# Designing a minibinder for a bacterial amidase

The target is a bacterial N-acetylmuramoyl-L-alanine amidase, an enzyme that cleaves cell-wall peptidoglycan. Its binding site combines a helical face with neighbouring strands.

Target sequence: MIPKRETTERVVVHFTGNGEEDMDSIRAEHEARGLPEVGFHFFIDAEGKLFMGRHQSRVGAHHPEFDAISIGVCVIGDRFFLNEEQELAMILLMDKLRADYPQAEKVNYVYRQPTG

Starting design, a helical minibinder of 91 residues: SKLSSLEVMREAAEIIREIFRAIEARGKKIDEESKRLLKAKLVEIIRLFRENGPSEPKVKVRARVAAVLQTDDEDLIDLIVDVFMKRLEKQ

This is the structural model for those sequences.
């Protein structure tokens, strides 16, 4: 059973960057690593559709320092070249997360490793 | 389960898309920064709309939209209000 987080202090947004990965390949990668479920809590796909990954109350597997205190979001795309639908999805998701976790005021934007 | 949360966000996206389609249909041009700001304000309006429930009169809905937008563009306010009132009828 994946433990619940006791606090949520930040959101970590991970970008795939090159467009070669998708949600299915990331889920498969996490399964191959032995994770009980995908390590991200939310996905924004290349078309800007929102998906849930691991339940948002659970400890993630997306960032070695912040897994126990953060929400992990995976965006299929490049941080600086998101389309309008992805921008809208990001705005909606961040608004929800700020409402759900008012103390999670810190947001990190990182590129997903490995970048190749 | 947070399935209702995901459906809420997807519905909000559809409302915002409908508003931007209506803006485009009127030939209104909005630069990218203003679009981004409007999107953020629409998200706030939608959240407030859900918090206050479905049975508000149009005048109260309009006041809320106007207060968040803080614009003198009365046609934009009316367009947005019309989309919300139509969605209320479907709820």
């Amino acid at each position: 059973m994946i433990p619940k987080r006791e606090t949520t202090e930040r959101v970590v947004v991970h970008f795939t960057g090159n467009g070669e990965e998708d949600m299915d390949s990331i889920r498969a990668e996490h399964e191959a690593r032995g994770l009980p479920e995908v390590g991200f809590h939310f996905f924004i796909d290349a078309e800007g559709k929102l998906f849930m990954g691991r339940h948002q109350s659970r400890v993630g597997a997306h960032h070695p320092e912040f897994d126990a205190i953060s929400i992990g979001v995976c965006v299929i795309g490049d941080r600086f070249f998101l389309n309008e639908e992805q921008e809208l999805a990001m705005i909606l998701l961040m608004d929800k997360l700020r409402a759900d976790y008012p103390q999670a005021e810190k947001v990190n934007y990182v590129y997903r490793q490995p970048t190749g | 389960s947070k399935l209702s949360s995901l459906e809420v966000m997807r519905e909000a996206a559809e409302i915002i898309r409908e508003i931007f389609r209506a803006i485009e249909a009127r030939g209104k041009k909005i630069d990218e920064e203003s679009k981004r700001l409007l999107k953020a304000k629409l998200v706030e309006i939608i959240r407030l709309f859900r918090e206050n429930g479905p049975s508000e009169p149009k005048v109260k809905v309009r006041a809320r939209v106007a207060a968040v937008l803080q614009t003198d563009d009365e046609d934009l306010i009316d367009l947005i209000v019309d989309v919300f009132m139509k969605r209320l009828e479907k709820q």

All structures and outcomes here are computed predictions, untested by experiment. Each trial changes the running best.

## The target's helical face

Q: The binder's Lys39, on helix 2, grazes the target's Glu84, Glu87 and Ile91. Is Lys39 to Asn predicted to hurt binding?

A: Yes, and the variant cannot be placed with confidence. Losing a positive charge near the glutamates may be the cause. The starting design stays.

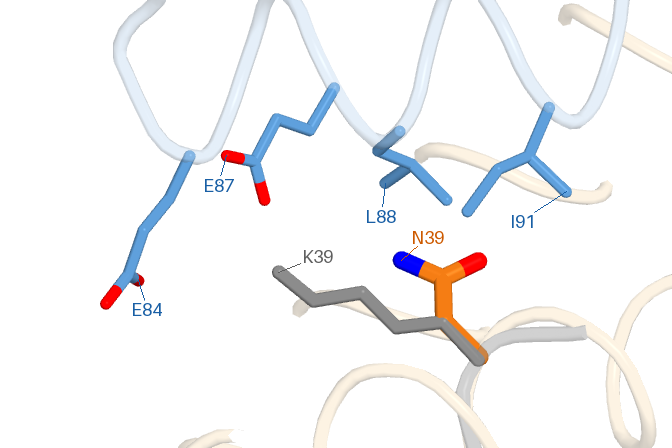
Lys39 to Asn, overlaid on the earlier pose near the target's Glu84, Glu87 and Ile91, with the old side chain gray, the new orange and target residues blue. Dashes in these pictures mark polar contacts in a single prediction; some don't hold up in repeat predictions, and the text doesn't count them.

Q: The binder's Ile16, on helix 1, rests against the target's Leu88. Does Ile16 to Val leave predicted binding better or worse?

A: Better, and the change is kept. Valine still meets Leu88, while the binder's Arg47 now nestles against the target's Asp95. The contacts offer no clear explanation.

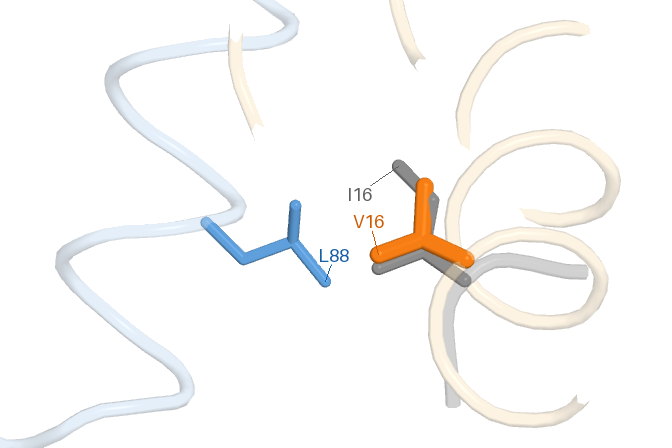
Ile16 to Val beside the target's Leu88.

Q: The binder's Arg17 and Arg36 form salt bridges with the target's Glu85 and Glu87, respectively. With Arg17 to Phe and Arg36 to Val, where does the design land?

A: Far below the running best in predicted binding, with no reliable pose. Neither replacement can pair with a glutamate, a plausible cause, though their effects cannot be separated.

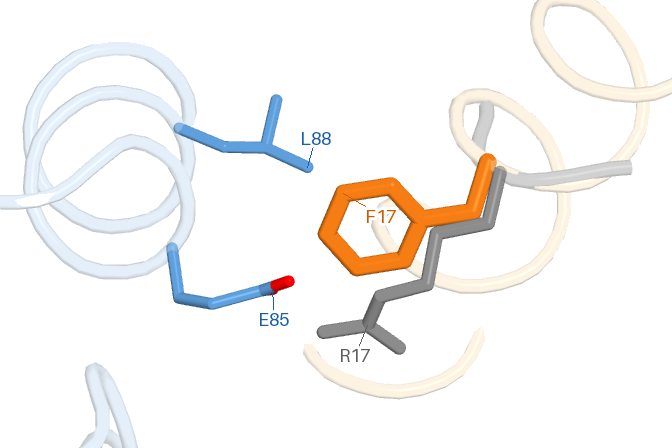
Arg17 to Phe near the target's Glu85 and Leu88.

## Helix 1 between the target's strands and helix

Q: The binder's Arg10 hydrogen-bonds to the backbone of the target's Leu50. Does Arg10 to Phe make the modelled binder stickier?

A: No, much less sticky, and its placement becomes uncertain. Phenylalanine's ring cannot donate that hydrogen bond, which may anchor helix 1 to the strand.

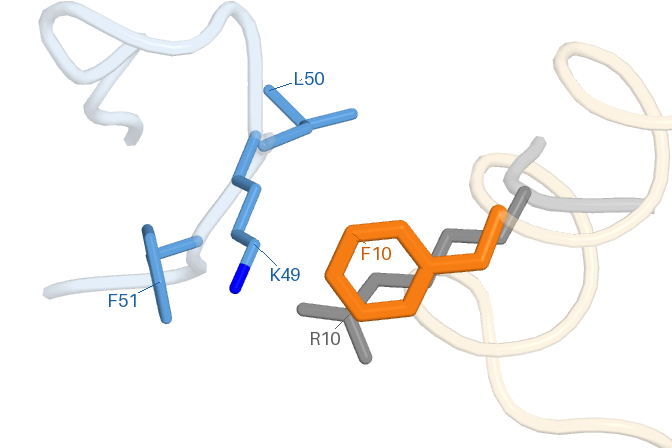
Arg10 to Phe near the target's Lys49, Leu50 and Phe51.

Q: The binder's Leu6 lies against the target's Leu50, Phe51 and Met52, and its Arg17 pairs with the target's Glu85. Are Leu6 to Ile and Arg17 to Lys likely to hurt the interaction?

A: No, they are predicted to help, and both carry forward. Isoleucine adds the target's Phe42 to its partners, and lysine preserves the salt bridge. Fuller hydrophobic packing may outweigh a new like-charge approach between the binder's Arg10 and the target's Lys49, but neither change is tested alone.

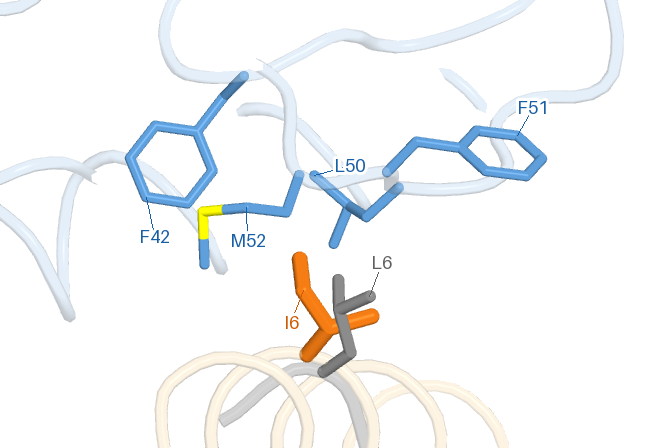
Leu6 to Ile among the target's Phe42, Leu50, Phe51 and Met52.

Q: The binder's Lys17 now bridges to the target's Glu85. Is Lys17 to Asn expected to keep, gain or lose binding?

A: It is expected to lose binding, so lysine stays. Short, neutral asparagine only brushes the target's Leu88, suggesting that lysine's charge or reach helps here.

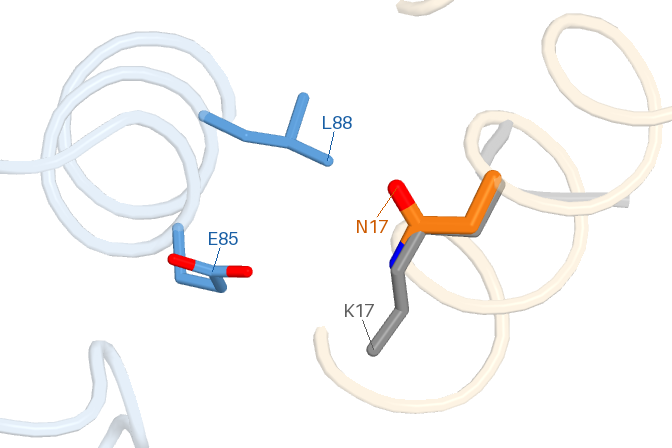
Lys17 to Asn near the target's Glu85 and Leu88.

Q: The binder's Met9 contacts the target's Leu50, Leu93 and Lys96. Its Arg10 bonds to Leu50's backbone while pressing against the target's Lys49. Would Met9 to Leu with Arg10 to Asn weaken the predicted grip?

A: No, the grip improves, and both are kept. Leucine also reaches the target's Leu92, while asparagine retains the hydrogen bond and nestles against Leu50 without repelling Lys49. Either could explain the gain. The binder's Ala13 now meets the target's Leu88, although the Lys17 salt bridge disappears.

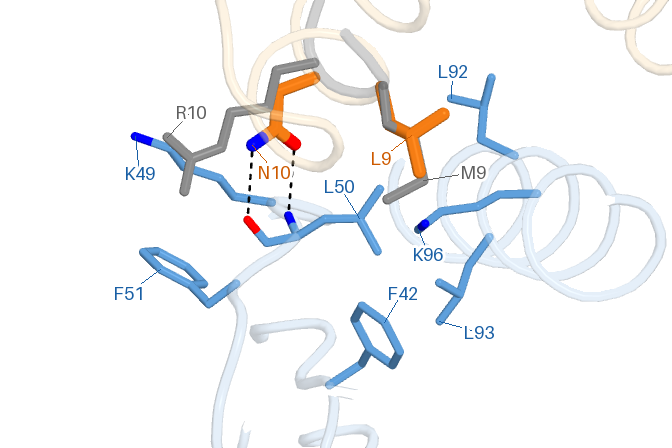
Met9 to Leu and Arg10 to Asn near the target's Lys49, Leu50, Leu92, Leu93 and Lys96.

## Around the target's Leu88 and Ile91

Q: The binder's Lys39 skims the target's Glu84, Glu87 and Ile91, and its Ala40 just reaches Ile91. Do Lys39 to His and Ala40 to Leu leave predicted binding better or worse?

A: Worse, so both are dropped. Each newcomer only grazes Ile91, histidine also brushing the target's Leu88, while the binder's Ala12 meets the target's Leu92. As with asparagine at 39, lost charge may matter, though Leu40 could contribute.

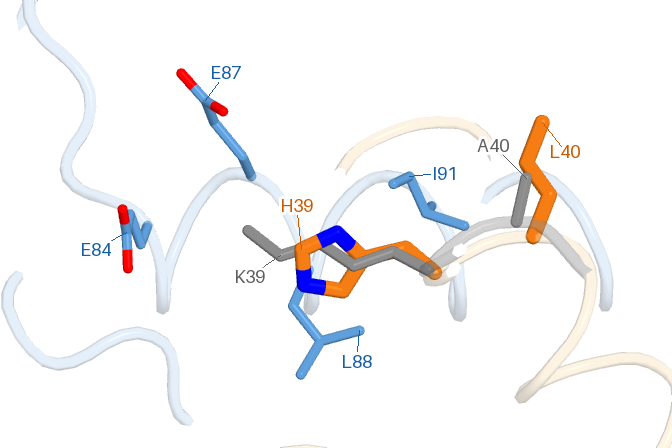
Lys39 to His and Ala40 to Leu near the target's Glu84, Glu87, Leu88 and Ile91.

Q: The binder's Val16 touches the target's Leu88, while its Arg62, on helix 3, has no lasting target contact. Where do Val16 to Ile and Arg62 to Lys land?

A: On par in predicted binding, so the running best stands. Isoleucine meets Leu88, Lys62 stays uninvolved, and the binder's Ala12 contacts the target's Leu92. Valine's earlier advantage may depend on its surroundings.

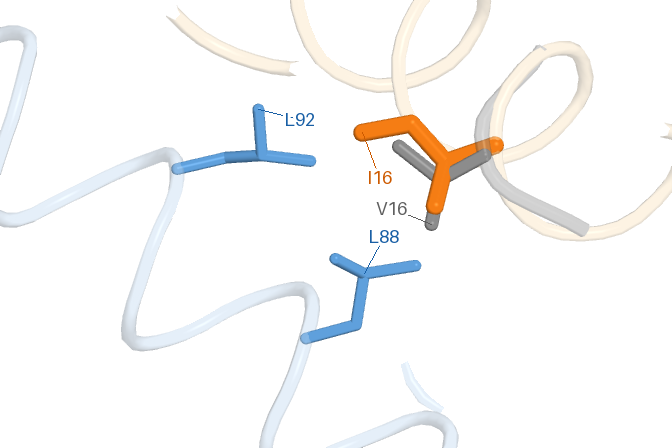
Val16 to Ile near the target's Leu88 and Leu92.

Q: The binder's Ala13 sits against the target's Leu88, and its Arg47 pairs with the target's Asp95. Do Ala13 to Leu and Arg47 to Gly make the modelled binder stickier?

A: No, far less sticky. Leu13 touches the target's Leu50, Leu88, Ala89 and Leu92, and the binder's Ser4 gains a backbone hydrogen bond with the target's Lys96. However, glycine forfeits the salt bridge, and the binder's Ile6 and Leu9 lose some packing. Extra bulk may displace helix 1, or the missing bridge may dominate.

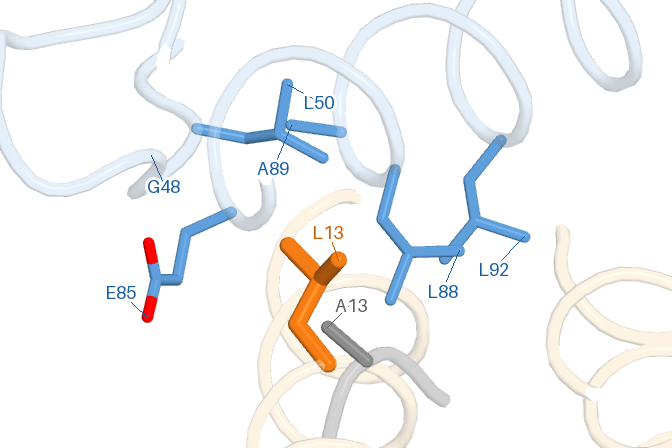
Ala13 to Leu near the target's Leu50, Leu88, Ala89 and Leu92.

## Along helix 1 and beyond the interface

Q: The binder's Ile6 contacts the target's Phe42, Leu50, Phe51 and Met52, while its Lys17 brushes the target's Leu88. Are Ile6 to Trp and Lys17 to Met likely to hurt?

A: Yes, predicted binding falls sharply. Tryptophan leaves Leu50 and Phe51 for the target's Gln56, Leu93, Lys96 and Leu97, and methionine lies against its Glu85 and Leu88. The binder's Glu14 gains a salt bridge to the target's Lys49. The ring may be too large for isoleucine's niche, but methionine could share responsibility.

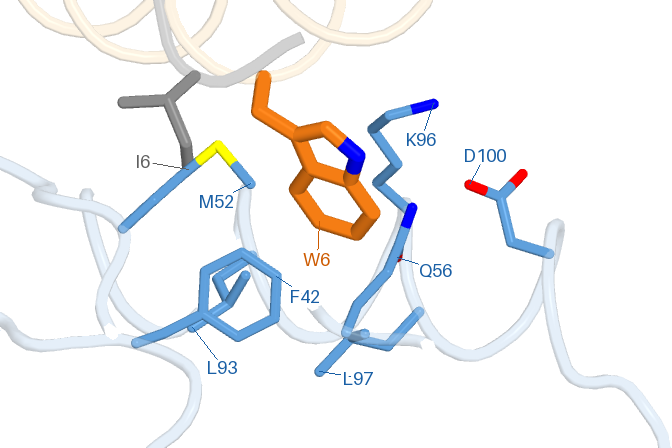
Ile6 to Trp near the target's Phe42, Met52, Gln56, Leu93, Lys96 and Leu97.

Q: The binder's Ala22, on helix 1, and Val83, on helix 4, make no persistent target contact. With Ala22 to Glu and Val83 to Thr, is binding expected to rise, fall or hold?

A: It is expected to hold, and neither is kept. Both new residues remain off the interface, which probably explains why.

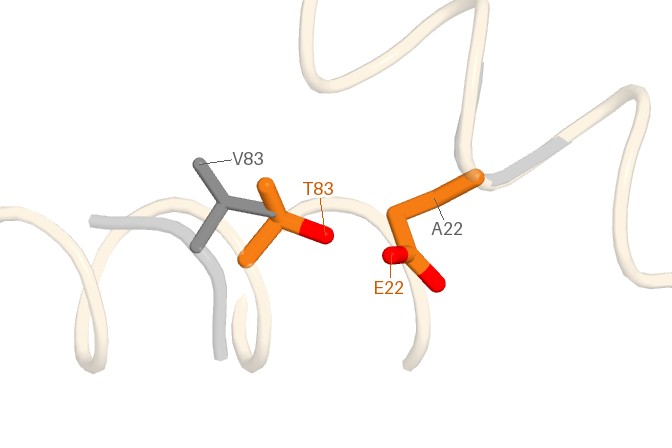
Ala22 to Glu and Val83 to Thr, with no target residue near enough to draw.

Q: The binder's Ala13 rests on the target's Leu88, which its Lys17 grazes. Would Ala13 to Phe with Lys17 to Met hurt the predicted grip?

A: Yes, severely. Both replacements contact the target's Glu85 and Leu88, and phenylalanine also reaches its Leu92, but the binder's Ile6 loses the target's Met52. Crowding at 13 again seems plausible, as does a cost from methionine's lack of charge.

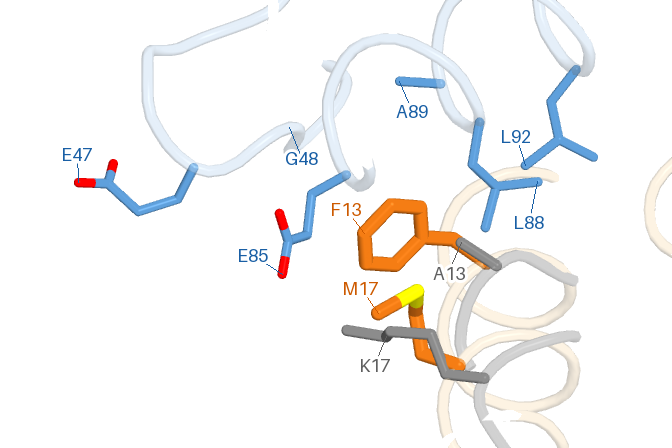
Ala13 to Phe and Lys17 to Met near the target's Glu85, Leu88 and Leu92.

Q: The binder's Ala12 just reaches the target's Leu92, and its Phe49, on helix 2, has no regular target contact. Do Ala12 to Ser and Phe49 to Tyr leave predicted binding better or worse?

A: Better, and both carry forward. Serine still skims Leu92, tyrosine stays off the interface, and the binder's Leu9 loses Leu92. These contacts do not explain the gain.

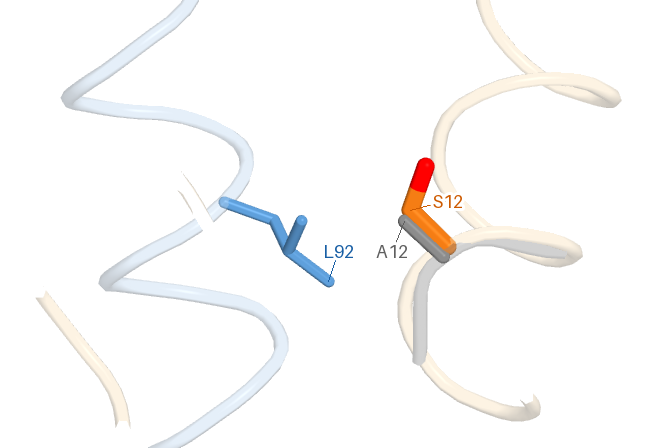
Ala12 to Ser beside the target's Leu92.

## Helix 2 near the target's Asp95

Q: The binder's Val43 lies against the target's Ile91, Leu92 and Asp95, and its Arg47 forms a salt bridge with Asp95. Where do Val43 to Arg and Arg47 to Gln land?

A: Far below the running best in predicted binding. Arg43 takes over the bridge and touches Leu92 but loses Ile91, while Gln47 disengages. Relocating the charge apparently cannot make up for the original arrangement.

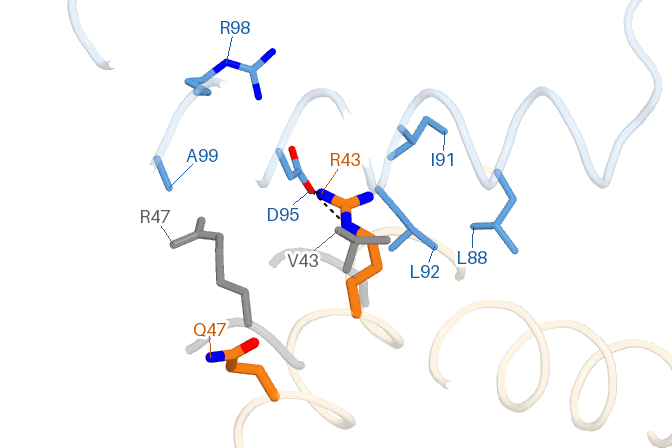
Val43 to Arg and Arg47 to Gln near the target's Ile91, Leu92 and Asp95.

Q: The binder's Ser5 brushes the target's Met52 and Lys96, and its Val43 contacts the target's Ile91, Leu92 and Asp95. Do Ser5 to Asp and Val43 to Pro make the modelled binder stickier?

A: Yes, and both are kept. Aspartate forms a salt bridge with Lys96, and proline retains Ile91 and Leu92. The binder's Leu9 regains Leu92, and its Lys39 pairs with the target's Glu87. The new bridges may outweigh the binder's Glu44 approaching the like-charged Asp95, though neither change can be credited alone.

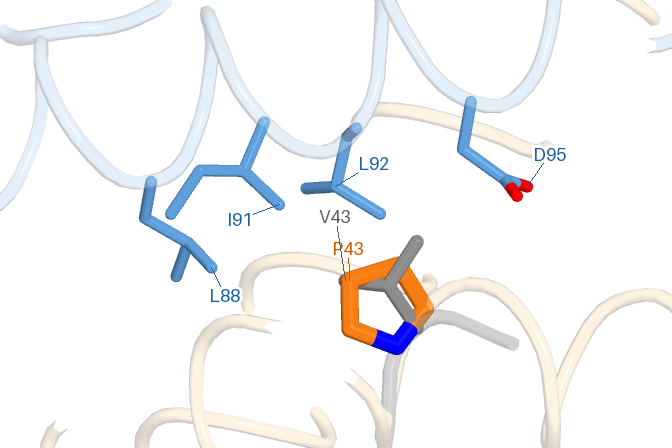
Val43 to Pro near the target's Leu88, Ile91, Leu92 and Asp95.

## What this target wants

That variant is the overall best, with a confidently modelled interface and far stronger predicted binding than the start.

Final design: SKLSDIEVLNESAEIVKEIFRAIEARGKKIDEESKRLLKAKLPEIIRLYRENGPSEPKVKVRARVAAVLQTDDEDLIDLIVDVFMKRLEKQ

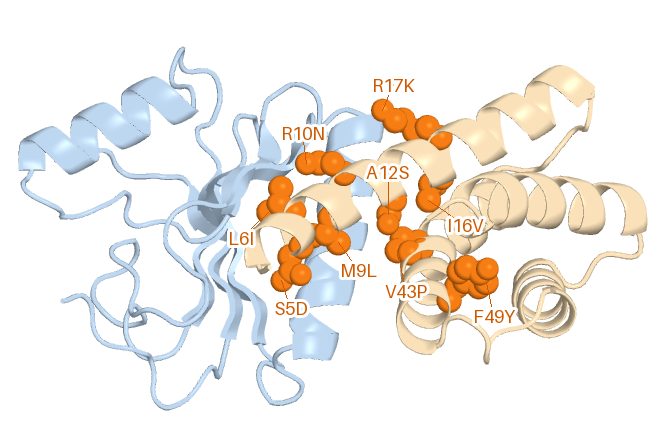
The final complex, with the target pale blue, the binder pale orange and side chains that differ from the start as orange spheres.

The predictions favor modest hydrophobic side chains on the binder: Ile6 against the target's Phe42, Leu50 and Phe51; Leu9 against its Leu50, Leu92 and Leu93; Ala13 and valine or isoleucine at 16 against its Leu88; and compact Pro43 against its Ile91 and Leu92.

Around this core, they favor a neutral hydrogen-bond donor, the binder's Asn10, at the target's Leu50 backbone. Complementary charges complete the interface, with the binder's Asp5, Lys39 and Arg47 facing the target's Lys96, Glu87 and Asp95, respectively.

They disfavor phenylalanine at binder position 10 and removing the positive charge at 17, 39 or 47. Bulky residues at 6, 13 and 43 also look best avoided, although these, like the replacements at 47, appear only in paired changes.